Interviewer: The target is a DUF5666 domain-containing protein from Alphaproteobacteria.

Target sequence: MENTMNNVQFTRRAAIGAASAALLASTTAFAHHGWAWTEDETYQLTGAIEDIYLGNPHARLKIKAADGVWDVDLAPPARTLRAGFDESAAKVGDAVTATGNRSRDHGQRVMKAVTIEVNGKRYDVYPDRVRPS

Starting minibinder: QSPEERRLYQEFVALERAFQAALERGPSLEDLREFRERFLQLIRKVQRQGSDAELYRQAGDYLEYIQEMMRELAEAEAAAAAQ

Structure prediction before any mutation:
């Protein structure tokens, strides 16, 4: 069983940046790579939607906040739709709150959203990363 | 932009174009596994180089996209089997 252990959900190669716990390391490594450009501290952004993109490789909102226009990354289309965030969820001009993690490069207004709240509804784009309720 | 940073960006652009072409044809599971490995290898090179947060973000986005496509294929197969 060479190179096939954990084959359906993880790659053993991808996880190896650290030692031994291949399954957990693989899962953590994938999640970490997608979030590694962000700060660990939770960031909350409130503003108005200026643009909605629901295509590949990931959905993205532009949100006009007090300090300027932010690029707010959501998830790949399938995950974003699974969270319920589709074309009916919001429109340009809607007030929105995004909660997640901003870029470590503060010269850029970029963040990755864990949750989106708009029109009285909350969309957990990354439910596993929502703080315990 | 250092010469190494430029080389890694060019590698990303080539990989991105190859993946987009595969998306147009409908990638097989084997294609997805291969692209996943290629993006992961690129991410490791970017990490070792240490200074290009934007390239890391972009390459990571494709890794996540591929992972979700593979998940969708598994879920669709399970749903079809339940019919």

Designer: All structures and binding effects here are computed, not measured.

Interviewer: The first round changes the binder's glutamine 20 to arginine and tyrosine 65 to histidine. What happens?

Designer: Gln20 hydrogen-bonds to the target's Asn56, while Tyr65 rests against its Asn56, Pro57, Pro76 and Pro77. Predicted binding is about level, so neither edit is kept. In a shifted pose, both new residues hydrogen-bond to Asn56, perhaps offsetting the lost Pro77 contact.

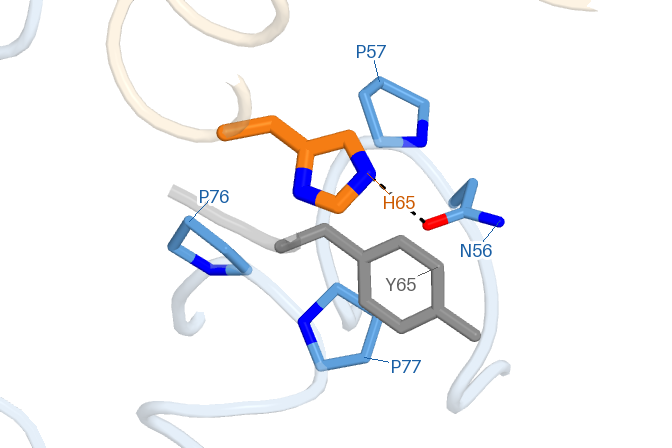
Tyrosine 65 to histidine, with the old side chain gray, the new one orange, and target Asn56, Pro57, Pro76 and Pro77 blue. In every panel, a dashed line is a polar contact in that particular model; a bond that most other predictions lack is treated as absent in the text.

Interviewer: What about glutamine 1 to leucine?

Designer: This terminal residue has no lasting contact with the target. The modelled interface is no better or worse, and the edit is dropped. The pose moves, but leucine finds no partner either.

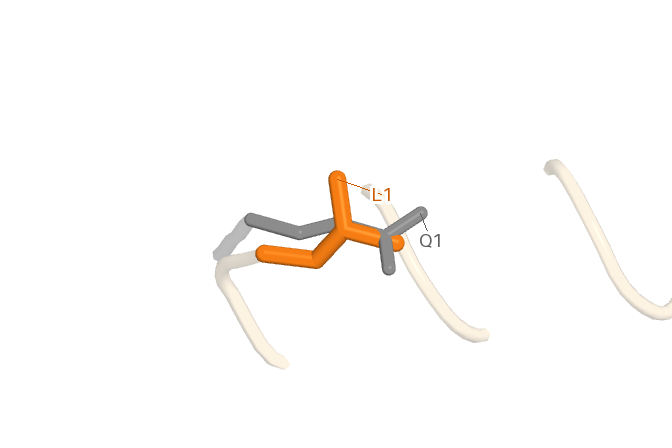
Glutamine 1 to leucine, with no target residue close enough to show.

Interviewer: And serine 51 to glycine?

Designer: Ser51 sits in a loop, with no regular target partner. Predicted binding hardly changes, so serine stays. Glycine also makes no contact, though a shift brings the binder's Leu40 against the target's His33.

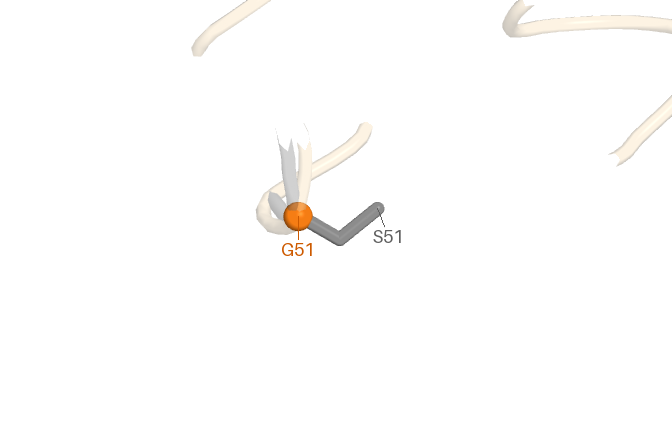
Serine 51 to glycine, with no target residue in range.

Interviewer: Next come tyrosine 56 to arginine and arginine 57 to glutamate.

Designer: Both are on the binder's third helix. Tyr56 hydrogen-bonds to the target's His33 and touches Ala36; Arg57 lies against the target's Trp37 and Val110 and forms a salt bridge with Asp73. The pair is a large predicted loss and is discarded. No reliable pose emerges. Glutamate may repel Asp73, but the two effects can't be separated.

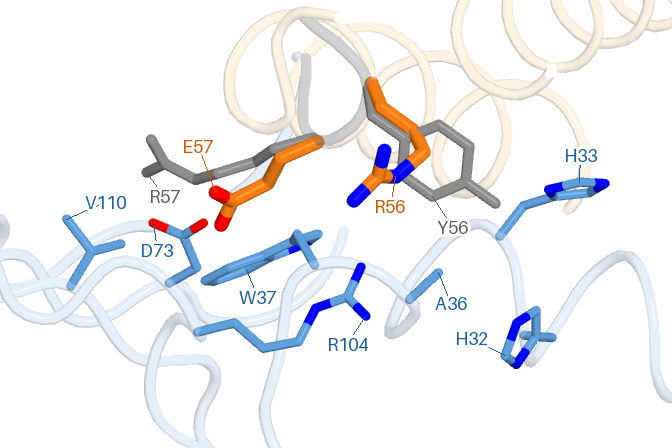
Tyrosine 56 to arginine and arginine 57 to glutamate, near target His33, Ala36, Trp37, Asp73 and Val110.

Interviewer: What does arginine 57 to histidine do alone?

Designer: It replaces that same partner of the target's Trp37, Val110 and Asp73. The variant is predicted to bind far more weakly, so arginine stays. Its placement is uncertain, but histidine, shorter and mostly neutral, probably can't supply arginine's reach and charge.

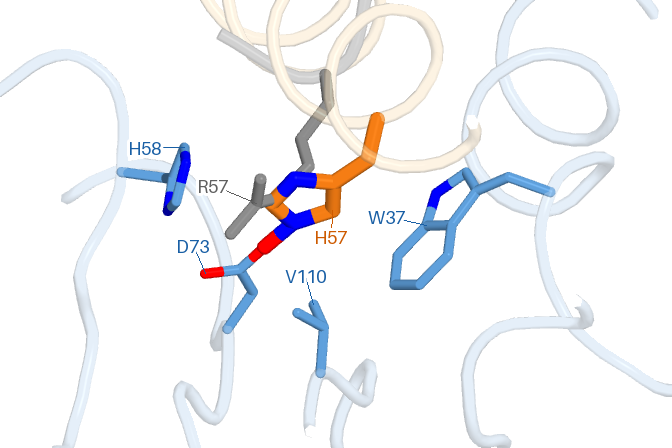
Arginine 57 to histidine, beside target Trp37, His58, Asp73 and Val110.

Interviewer: And tyrosine 56 to phenylalanine?

Designer: That removes the hydroxyl from the ring next to the target's His33 and Ala36. The prediction is about even, and the edit isn't kept. Phenylalanine contacts Ala36 and Trp37 without the His33 hydrogen bond, suggesting that bond is dispensable.

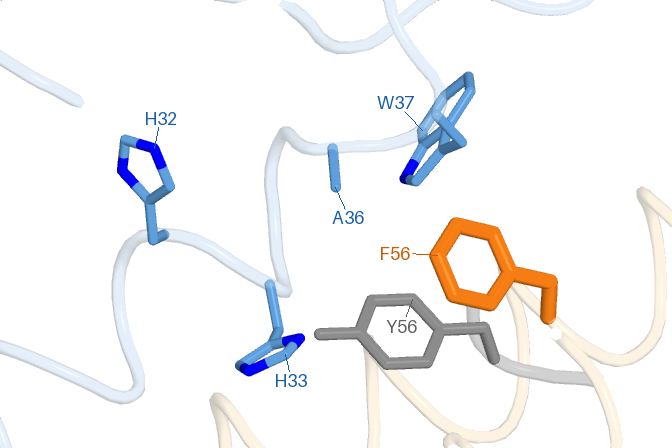
Tyrosine 56 to phenylalanine, near target His33, Ala36 and Trp37.

Interviewer: How about glutamate 64 to aspartate with arginine 71 to tyrosine?

Designer: Glu64 forms a salt bridge with the target's Lys112, hydrogen-bonds to Tyr126 and touches Pro76. Arg71 sits near the target's like-charged Arg79 and Arg82. Together the edits are expected to hurt, and both go. There is no dependable pose; aspartate may be too short for glutamate's partners, though tyrosine could also be responsible.

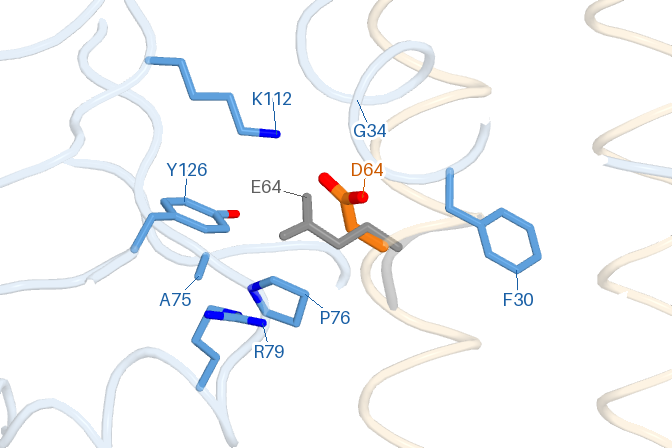
Glutamate 64 to aspartate, near target Pro76, Lys112 and Tyr126.

Interviewer: What comes of leucine 40 to glutamine?

Designer: Leu40, on the second helix, only grazes the target's His33. There is no clear predicted change, so leucine remains. Glutamine meets the target's Phe30 as the binder's Arg36 and Gln67 leave it, possibly an even trade.

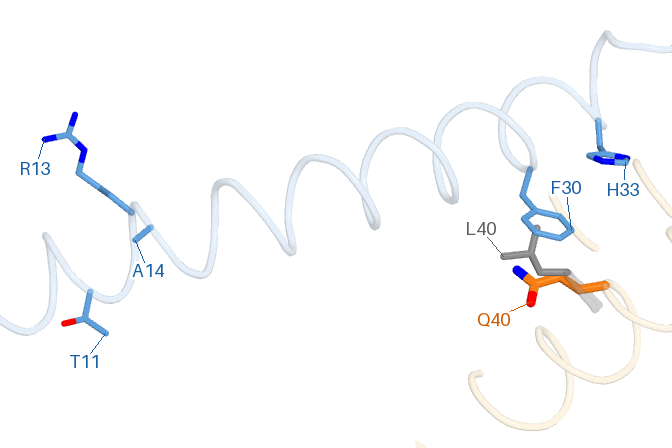
Leucine 40 to glutamine, near target Phe30 and His33.

Interviewer: And arginine 71 to lysine?

Designer: Arg71 faces the positive charges of the target's Arg79 and Arg82. The modelled interface improves, making this the running best. Lysine is still positive and still near both, so the contacts don't explain the gain.

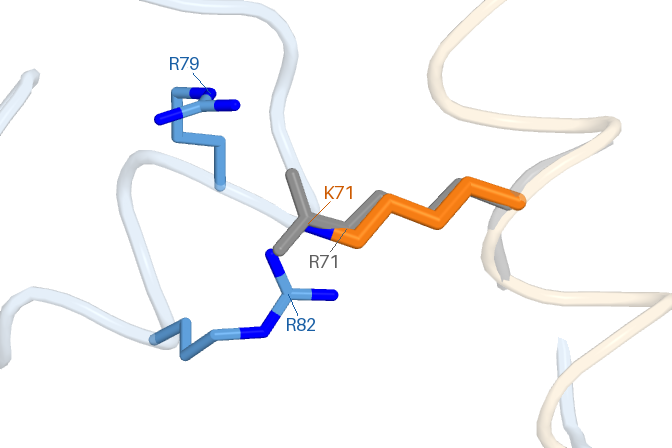
Arginine 71 to lysine, beside target Arg79 and Arg82.

Interviewer: With Lys71 in place, what about glutamate 77 to leucine?

Designer: Glu77, late in the third helix, has no stable target contact. The variant is a poorer predicted binder and is set aside. Leucine makes none either, leaving the cause unclear.

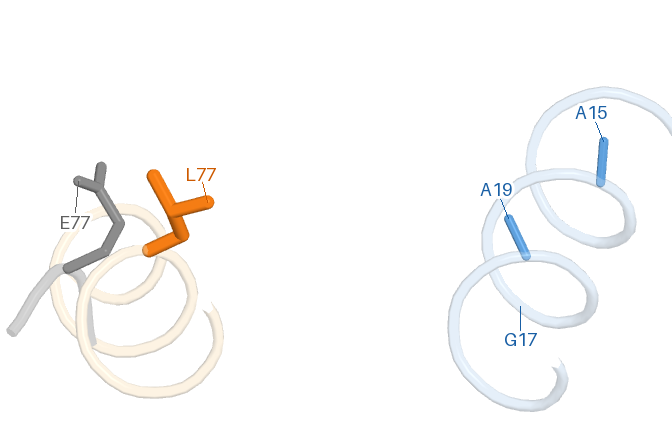
Glutamate 77 to leucine, with target Ala15, Gly17 and Ala19.

Interviewer: Then glutamine 67 to arginine?

Designer: Gln67 hydrogen-bonds to the target's Ser26 and leans on Phe30. The modelled interface deteriorates sharply, so glutamine stays. The binder can't be placed reliably; a longer, charged side chain may fit badly beside that ring.

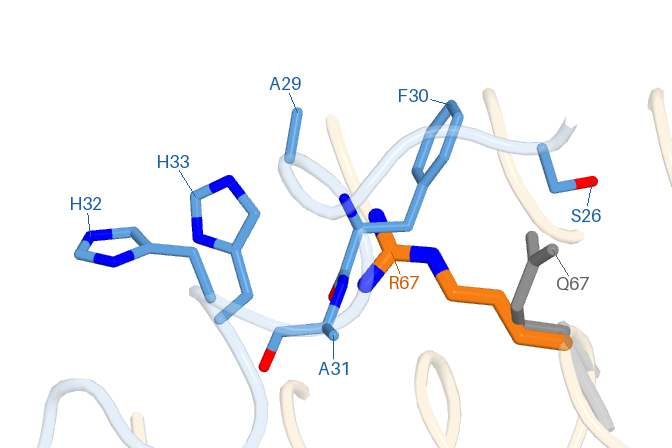
Glutamine 67 to arginine, near target Ser26, Phe30 and His33.

Interviewer: What about tyrosine 65 to valine?

Designer: Tyr65 covers the target's Asn56, Pro57, Pro76 and Pro77. Valine is a predicted loss and isn't kept. The pose is uncertain, but rings stack well on prolines, which could explain why histidine was tolerated earlier and a small branched residue isn't.

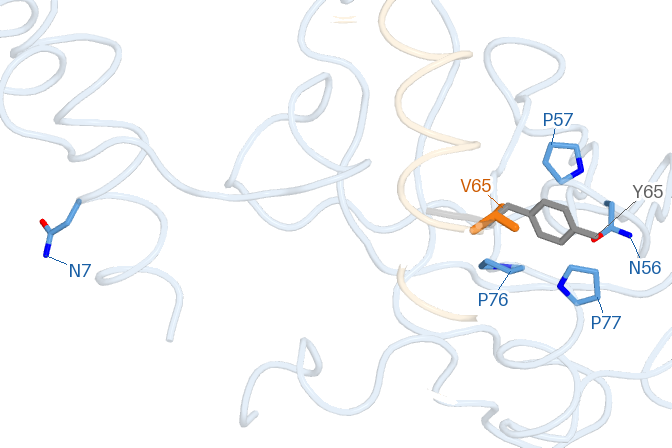
Tyrosine 65 to valine, near target Asn56, Pro57, Pro76 and Pro77.

Interviewer: And leucine 63 to tryptophan?

Designer: Leu63 nestles against the target's Phe30 and His33. Predicted binding stays about level, so leucine remains. Tryptophan keeps both partners while the pose shifts and neighbouring contacts come and go, so the bulk seems merely tolerated.

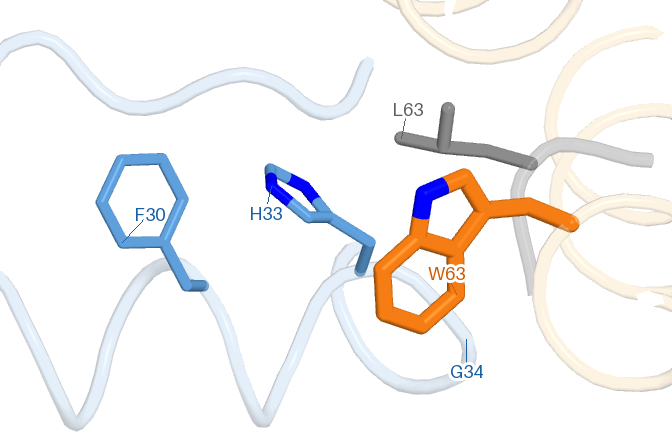
Leucine 63 to tryptophan, beside target Phe30, His33 and Gly34.

Interviewer: What does aspartate 61 to isoleucine do?

Designer: Asp61 touches the target's Pro57 and hydrogen-bonds to His58, close to the target's negative Asp73. The variant is predicted to bind much more tightly and becomes the running best. Isoleucine lies against Pro57 and His58, and the pose shifts, bringing the binder's Ile43 onto the target's His33. Removing charge repulsion and adding nonpolar surface probably outweigh the lost hydrogen bond.

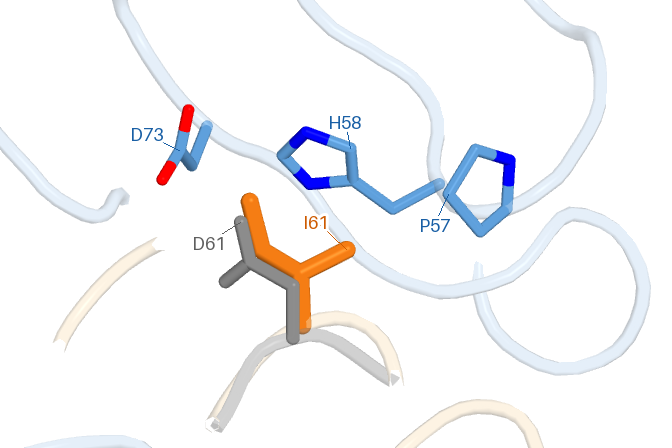
Aspartate 61 to isoleucine, beside target Pro57, His58 and Asp73.

Interviewer: On top of that, tyrosine 56 to leucine and tyrosine 62 to tryptophan?

Designer: Tyr56 now contacts the target's Ala36 and Trp37 and hydrogen-bonds to His33; Tyr62 touches the target's Pro57. The pair is a predicted gain and joins the running best. Leucine keeps Ala36 and Trp37 without the hydrogen bond, and tryptophan keeps Pro57. In the shifted pose, the binder's Glu64 reaches the target's His58, while Tyr65 leaves Pro76. Nonpolar fit may be better, but neither edit can be credited alone.

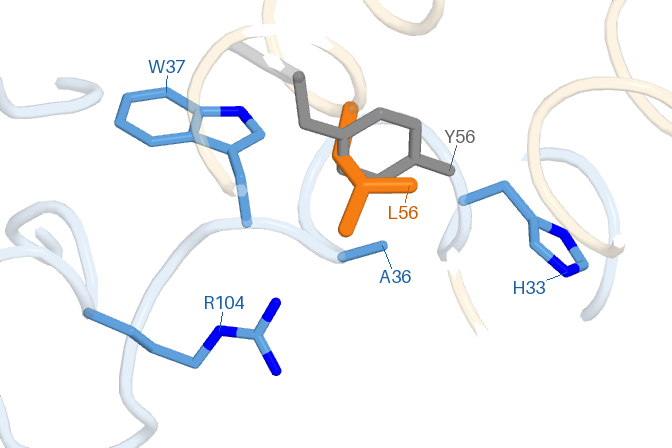
Tyrosine 56 to leucine, near target His33, Ala36 and Trp37.

Interviewer: How does lysine 71 to glutamine fare?

Designer: Lys71 lies near the target's Arg82. The prediction barely moves, and lysine stays. Glutamine removes the like-charge pairing but gains no partner, so that repulsion seems to cost little.

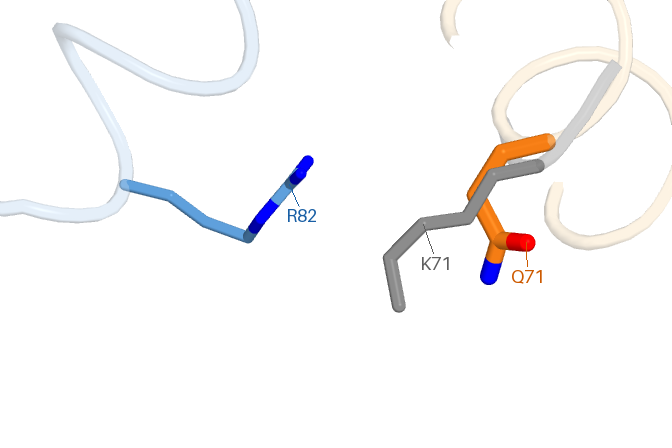
Lysine 71 to glutamine, near target Arg82.

Interviewer: And glutamate 75 to lysine with alanine 76 to isoleucine?

Designer: Neither original residue consistently touches the target. The modelled interface comes out about equal, and neither edit is kept. Lys75 approaches the target's Arg82 and Ile76 finds no partner, suggesting a tolerant edge of the interface.

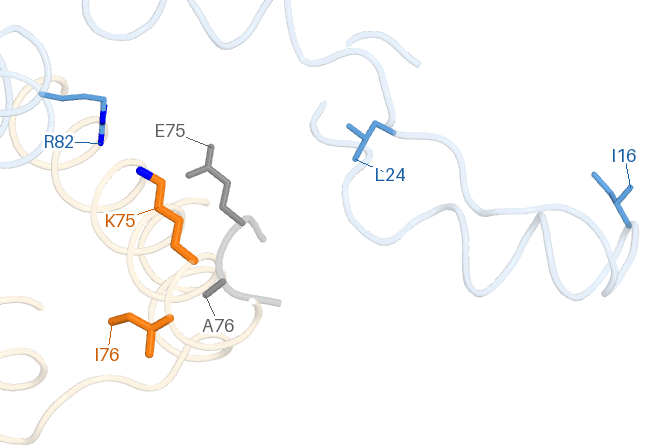
Glutamate 75 to lysine and alanine 76 to isoleucine, with target Ile16, Leu24 and Arg82.

Interviewer: What about glutamine 67 to valine with glutamate 75 to methionine?

Designer: Gln67 now touches the target's Phe30 and hydrogen-bonds to its backbone, while Glu75 has no partner. There is no clear predicted gain or loss, so both edits are dropped. Valine contacts the target's Thr27 and Phe30, perhaps making up for the hydrogen bond; methionine stays unengaged.

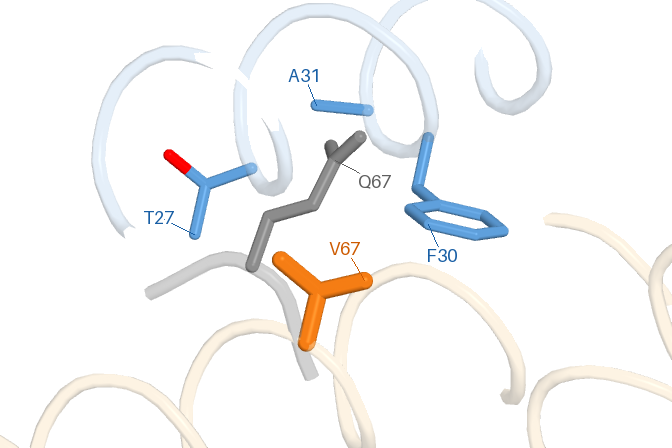
Glutamine 67 to valine, near target Thr27, Phe30 and Ala31.

Interviewer: And serine 51 to glycine in this background?

Designer: Ser51 now hydrogen-bonds through its backbone to the target's Arg104. Predicted binding is essentially unchanged, so serine stays. Glycine keeps that bond, which needs no side chain.

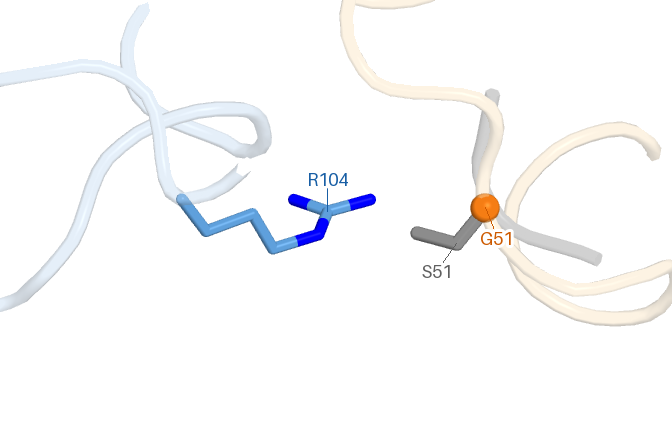
Serine 51 to glycine, beside target Arg104.

Interviewer: Which design is best overall?

Designer: The one carrying arginine 71 to lysine, aspartate 61 to isoleucine, tyrosine 56 to leucine and tyrosine 62 to tryptophan. It is a far better predicted binder than the start, with a confidently modelled interface.

Its sequence: QSPEERRLYQEFVALERAFQAALERGPSLEDLREFRERFLQLIRKVQRQGSDAELLRQAGIWLEYIQEMMKELAEAEAAAAAQ

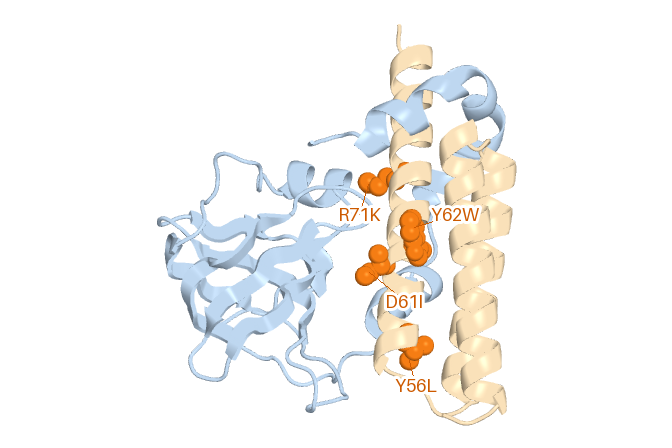
The final complex, with the target pale blue, the binder pale orange and side chains that differ from the start as orange spheres.

Interviewer: What does this target want from a binder?

Designer: The predictions favor a third helix combining nonpolar contacts with well-placed charges. They favor nonpolar Ile61 against the target's Pro57 and His58, the largest predicted gain, and Arg57 reaching the target's Asp73 beside Trp37. Leu56 against the target's Ala36 and Trp37 and Trp62 against its Pro57 are favored as a pair, and position 65 appears to need a ring.

The binder's Glu64 pairs with the target's Lys112, and Glu68 with its Arg79 and Arg82, though neither glutamate is changed alone. Leu40, Ile43 and Gln67 cover the target's Phe30 and His33 patch. At binder position 71, lysine is preferred to arginine, and glutamine does about as well as lysine.

The predictions argue against aspartate at binder position 61, replacing Arg57, arginine at 67, valine at 65, leucine at 77 and, less certainly, shortening Glu64.